Interviewer: What is the target, and where does the binder sit on it?

Designer: It is an Hpt domain-containing protein from Enterobacterales. The binder, a nanobody of 115 residues, sits on a helical surface that mixes charged, polar and hydrophobic side chains. All the structures and binding outcomes here are computed, not measured.

Interviewer: These are the sequences, each numbered sequentially, with no antibody numbering scheme.

Target: MSDPSFFQRFYVALEAYLQQAETEVRNGNLSAACKIAHKMLGLCQLFGTAEQTALCEQAENSQSLPNLRMILGDLRKMLTDNKSDRQ

Starting nanobody: QVQLVESGGGLVQAGGSLRLSCAASGFTSPISYMAWYRQAPGKEREWVAAIFVANDAAKYADSVKGRFTISRDNAKNTVYLQMNSLKPEDTAVYYCYVSSEDSYWGQGTQVTVSA

How do they meet?

Designer: In the binder's CDR1 loop, Ser32 contacts target Asn67 and Met70, and Tyr33 contacts target Leu55 and Asp74. Framework residues Tyr37 and Trp47 lie against target Glu51. CDR2 covers the target from Ala54 to Gln58, while CDR3 reaches its Asp74 and Lys77.

Interviewer: Give me a call on E101L: keep, cut, or indifferent?

Designer: Indifferent; predicted binding is about flat. In CDR3, Glu101 only grazes target Met70, and leucine grazes target Lys77 instead. The pose shifts, costing binder Ser32, Tyr33 and Tyr97 their original hydrogen bonds. In exchange, Ser32 bonds to target Asp74, and binder Pro30 and Phe52 settle against target Met70 and Ile71, respectively. These changes may cancel out. The starting design remains the running best.

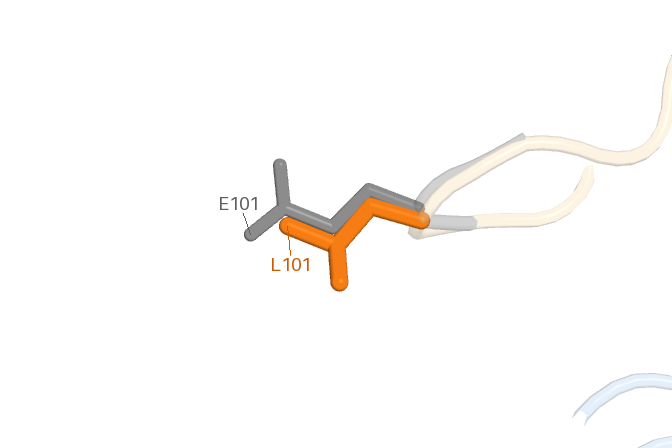
E101L, with the old side chain in gray overlaid on the new pose, the new one in orange, and no target residue (blue in other close-ups) near enough to draw. Dashes in these pictures mark polar contacts in a single prediction; a bond that most other predictions lack is treated as absent in the text.

Interviewer: Is the S103Q design a stronger or weaker binder than the running best?

Designer: Weaker, by prediction, so it is dropped. Ser103 in CDR3 hydrogen-bonds to target Lys77. Glutamine rests against that lysine and bonds to target Asp74 instead. A longer side chain may fit awkwardly here, though the contacts alone don't explain the decline.

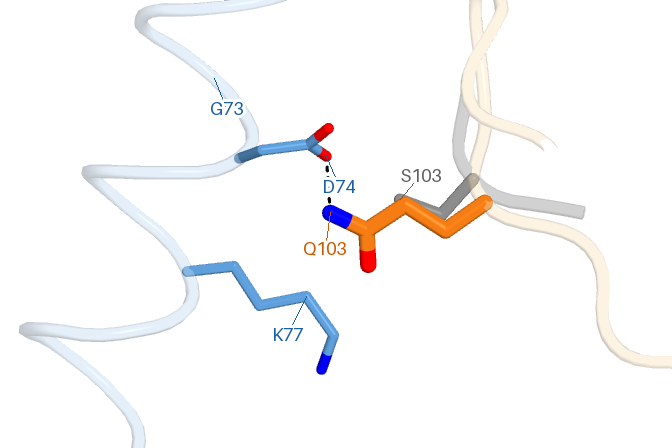
S103Q, with target Gly73, Asp74 and Lys77.

Interviewer: With S32N and N55D, does the nanobody bind more tightly or more loosely?

Designer: Far more loosely, the prediction says, and without a reliable pose from which to read new contacts. Binder Ser32 originally hydrogen-bonds to target Asn67, and Asn55 in CDR2 to target Gln58. Asparagine may crowd the first spot, while aspartate brings negative charge toward an acidic helix. Either could be responsible.

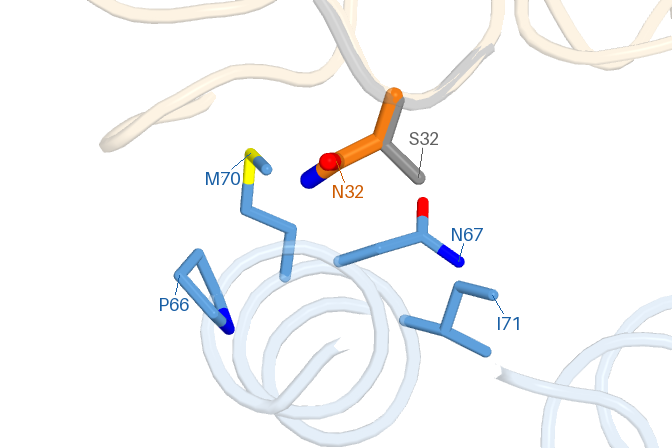
S32N, with target Pro66, Asn67, Met70 and Ile71.

Interviewer: Rate S32V with F52Q: helps, hurts, or neutral?

Designer: Hurts predicted binding badly, and leaves the placement uncertain. In the running best, Phe52 of CDR2 lies against target Leu55 and Gln58. Glutamine replaces that ring with a flexible polar chain, while valine removes the hydroxyl of binder Ser32. Both packing and hydrogen bonding may suffer.

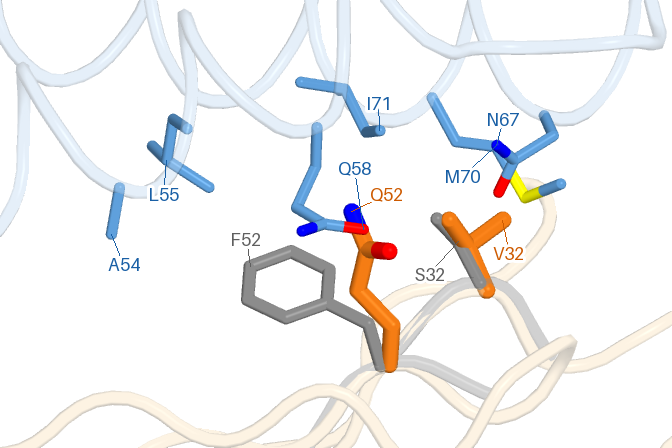
F52Q and S32V, with target residues including Leu55, Gln58, Asn67 and Met70.

Interviewer: Does S100Q with E101W help or hurt?

Designer: It is predicted to hurt a great deal. Both original CDR3 residues merely brush target Met70, so lost contacts don't explain it. Two larger neighbours might reshape the loop, but there is no dependable structure to confirm that.

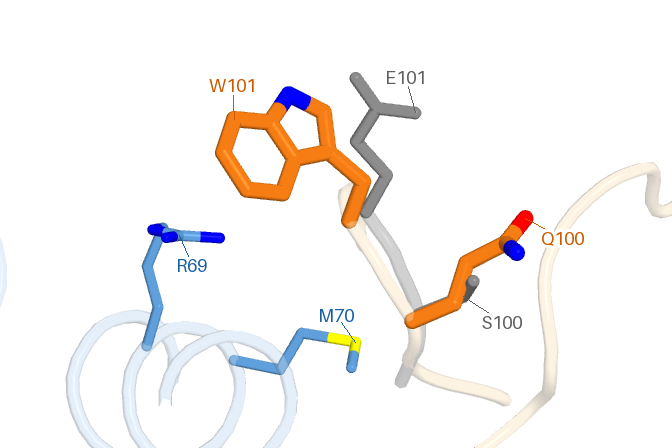
E101W and S100Q, with target Arg69 and Met70.

Interviewer: Does the design with N55D and E101Y hold on to the target more tightly?

Designer: Seemingly not; its modelled grip loosens sharply, and its contacts are unresolved. Unlike binder Asn55, aspartate has no side-chain donor to offer target Gln58, and target Glu57 may repel it. Tyrosine also adds a ring near target Met70, so aspartate can't take the blame alone.

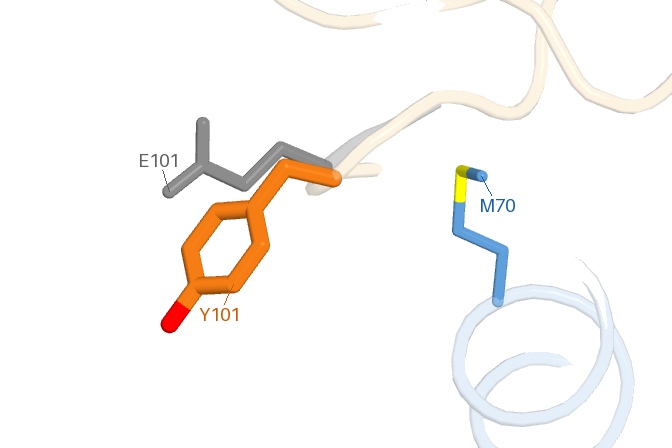
E101Y, with target Met70.

Interviewer: Your call on S32W with Y97H: keep, cut, or indifferent?

Designer: Cut; computed binding is far worse, with no trustworthy pose. Tryptophan may be too big for the place binder Ser32 occupies beside target Asn67 and Met70. In CDR3, Tyr97 hydrogen-bonds to target Asp74, which the shorter histidine may not reach.

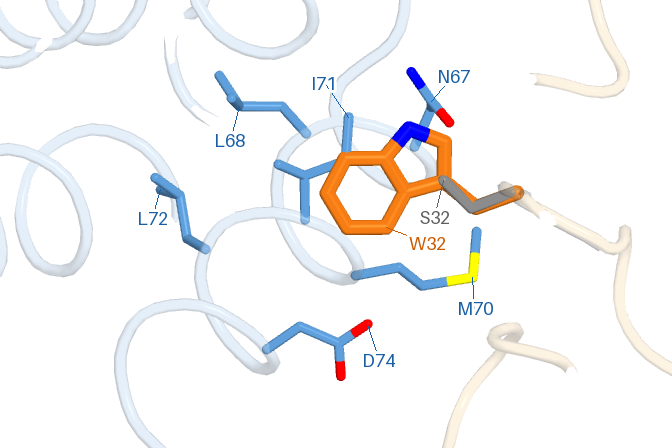
S32W, with target residues including Asn67, Met70, Ile71 and Asp74.

Interviewer: Is the F52Y design stronger or weaker than the running best?

Designer: Much weaker in the prediction. The mutation only adds a hydroxyl to the ring that lies against target Leu55 and Gln58, yet no clear binding arrangement emerges. My inference is that this spot suits a nonpolar group, since burying a hydroxyl without a partner is costly.

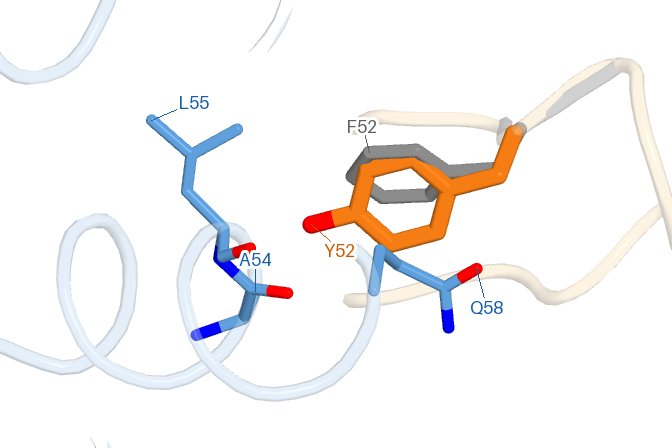
F52Y, with target Ala54, Leu55 and Gln58.

Interviewer: Do P30L and Y97V make binding tighter or looser?

Designer: Far looser, as modelled, and the new contacts can't be assigned. Pro30 in CDR1 hardly meets target Met70, but its rigidity may help shape the loop. Valine can't make the side-chain hydrogen bond that binder Tyr97 gives target Asp74. The two effects aren't separable here.

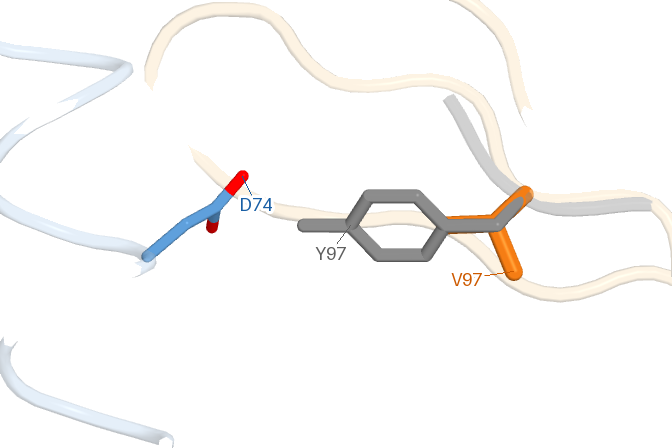
Y97V, with target Asp74.

Interviewer: Rate F52L with D102P: helps, hurts, or neutral?

Designer: Hurts heavily, by prediction, with no settled pose. Leucine stays hydrophobic but lacks the flat face that binder Phe52 presents to target Leu55 and Gln58. Proline removes the charge that pairs Asp102 with target Lys77, and it may also distort CDR3.

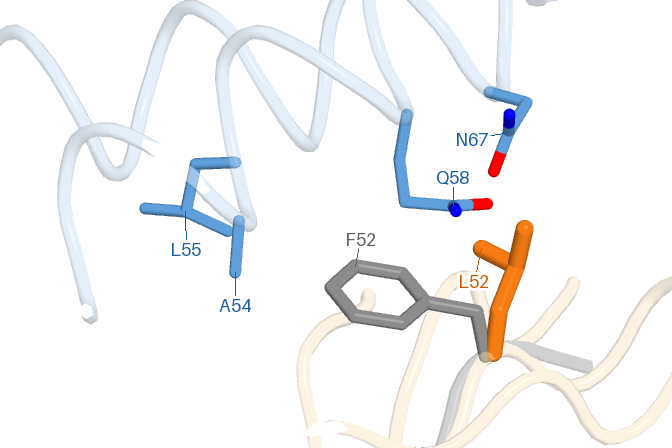
F52L, with target Ala54, Leu55, Gln58 and Asn67.

Interviewer: Does S32N with D56G help or hurt?

Designer: Hurts; expected binding falls steeply, and the placement is unreliable. Asp56 has no consistent target contact, though glycine could loosen CDR2. Asparagine may again be too large beside target Asn67 and Met70, but it comes with another mutation, so that stays a suspicion.

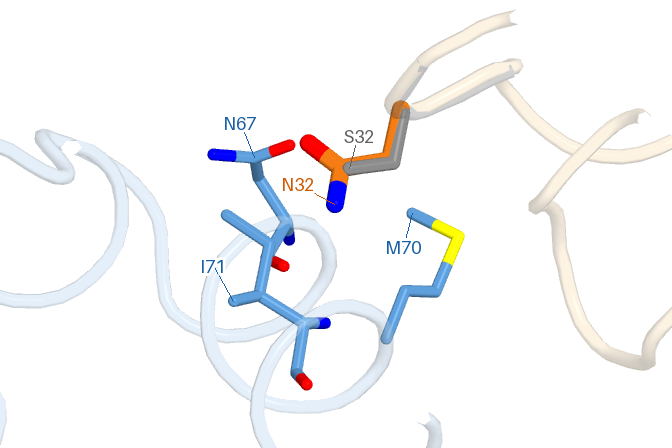
S32N, with target Asn67, Met70 and Ile71.

Interviewer: With E101I and S103E, does the nanobody hold on more tightly?

Designer: Seemingly not; its predicted hold is far weaker. Replacing binder Ser103 with glutamate might look like a way to turn its hydrogen bond with target Lys77 into a salt bridge, but no credible pose supports that. The longer acid could be repelled by target Asp74, or the branched isoleucine could strain CDR3.

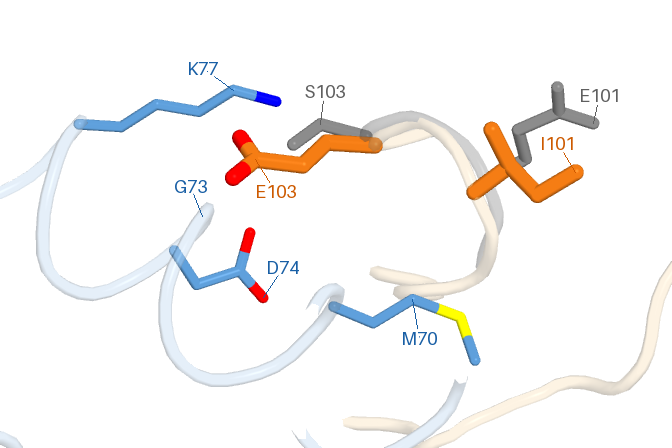
S103E and E101I, with target Met70, Gly73, Asp74 and Lys77.

Interviewer: Keep, cut, or indifferent on N55L?

Designer: Cut; predicted binding worsens greatly, and the geometry becomes uncertain. Leucine is close in size to binder Asn55 but lacks an amide to bond with target Gln58. As this mutation comes alone, it suggests that the polar contact matters.

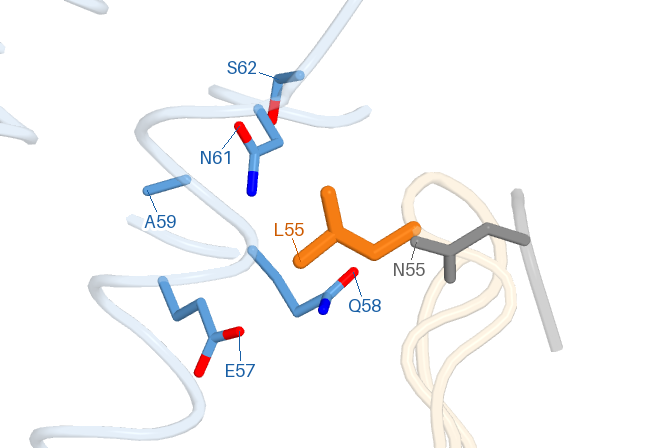
N55L, with target residues including Glu57, Gln58 and Asn61.

Interviewer: Is the design with S32V and S99G stronger or weaker?

Designer: Far weaker, as computed, with no well-defined interface. Binder Ser32 hydrogen-bonds to target Asn67, and Ser99 in CDR3 to target Asp74. Both hydroxyls disappear, and glycine may make the loop floppier. The running best is still the starting design.

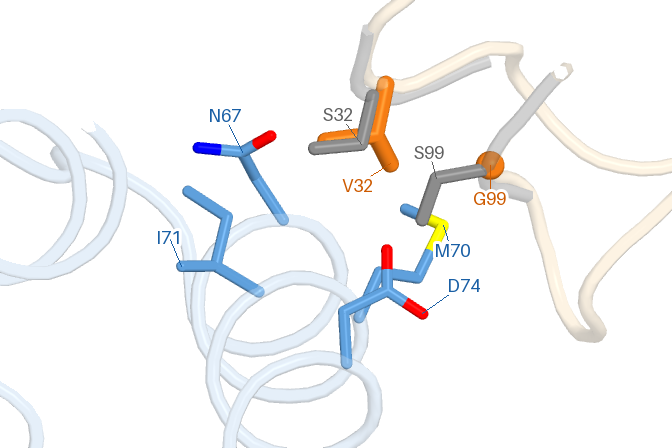
S32V and S99G, with target Asn67, Met70, Ile71 and Asp74.

Interviewer: With Y33R and S103G, does it bind more tightly or more loosely?

Designer: More tightly, by prediction, and this becomes the running best. Binder Tyr33 lies against target Leu55 and Asp74 and hydrogen-bonds to the latter. Arginine keeps the leucine contact and forms salt bridges with both target Glu51 and Asp74. Its long stem and positive tip seem well matched to a hydrophobic spot flanked by acids.

Binder Gly103 only skims target Lys77, giving up serine's hydrogen bond. The bonds from binder Ser32 to target Asn67 and binder Tyr97 to target Asp74 also go. The salt bridges plausibly outweigh those losses, but neither mutation appears alone, so the credit belongs to the pair.

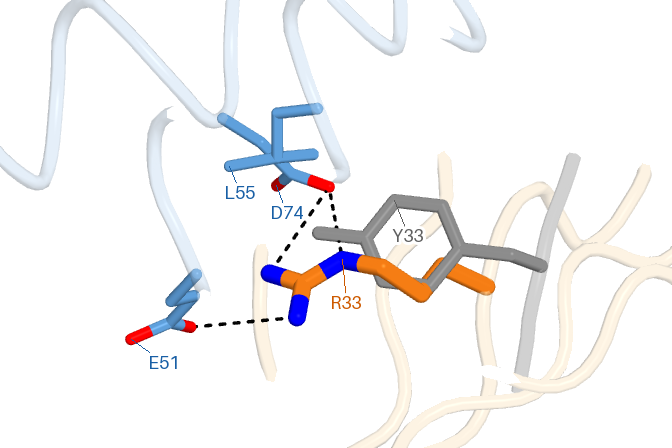
Y33R, with target Glu51, Leu55 and Asp74.

Interviewer: Rate P30R with R33P: helps, hurts, or neutral?

Designer: Hurts severely in the prediction, leaving no convincing pose. Proline can't reproduce the salt bridges from binder Arg33 to target Glu51 and Asp74. Binder Pro30 scarcely contacts target Met70, but removing one proline and adding another may reshape CDR1. Neither mutation is kept.

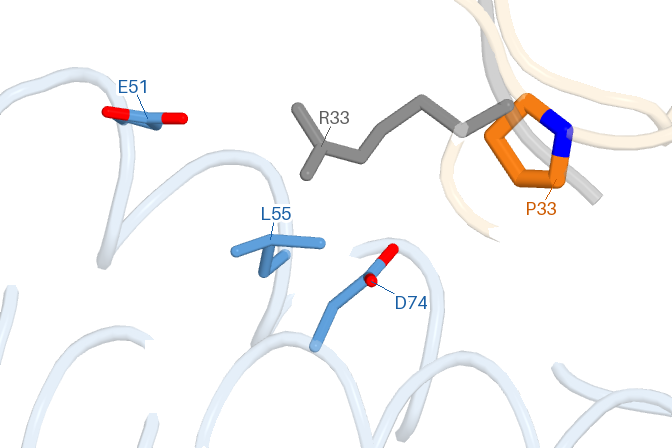
R33P, with target Glu51, Leu55 and Asp74.

Interviewer: Does K59Y help or hurt?

Designer: Helps predicted binding, so it joins the running best. Lys59 in CDR2 touches target Ala54 and forms a salt bridge with target Glu57. Tyrosine gives up that charge pair but lies across the target's Ala54, Glu57 and Gln58, hydrogen-bonding to the latter two. Binder Tyr97 also regains its bond to target Asp74. Broader coverage of the helix seems to be worth more than the salt bridge.

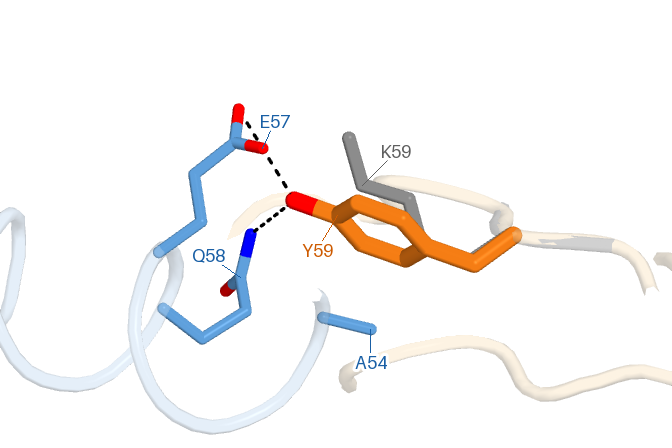
K59Y, with target Ala54, Glu57 and Gln58.

Interviewer: Which design is best overall?

Designer: The one carrying Y33R, K59Y and S103G. It is predicted to bind far better than the start, with a confidently modelled interface that also shows a salt bridge from binder Glu101 to target Arg69.

Final nanobody: QVQLVESGGGLVQAGGSLRLSCAASGFTSPISRMAWYRQAPGKEREWVAAIFVANDAAYYADSVKGRFTISRDNAKNTVYLQMNSLKPEDTAVYYCYVSSEDGYWGQGTQVTVSA

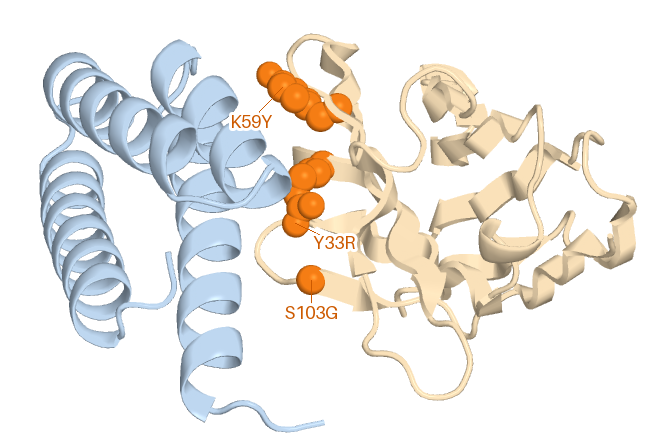
The whole final complex, with the target in pale blue, the binder in pale orange and the side chains that differ from the start as orange spheres.

Interviewer: So what does this target want from a binder?

Designer: The predictions favor arginine at binder position 33, spanning target Glu51 and Asp74, together with glycine at 103. Around target Gln58, they favor a nonpolar ring at binder position 52, a neutral amide at 55, and a tyrosine at 59 that both packs and hydrogen-bonds.

The favored design also keeps binder Tyr37 and Trp47 against target Glu51, a small Ser32 beside target Met70, the hydroxyls of Tyr97 and Ser99 for target Asp74, and acidic Glu101 and Asp102 facing target Arg69 and Lys77.

The clearest things to avoid in the binder are an added hydroxyl at 52, leucine at 55 and glutamine at 103. More tentatively, since the evidence comes from paired mutations, the predictions disfavor larger residues at 32, proline at 33 or 102, and removing the hydroxyls at 97 and 99.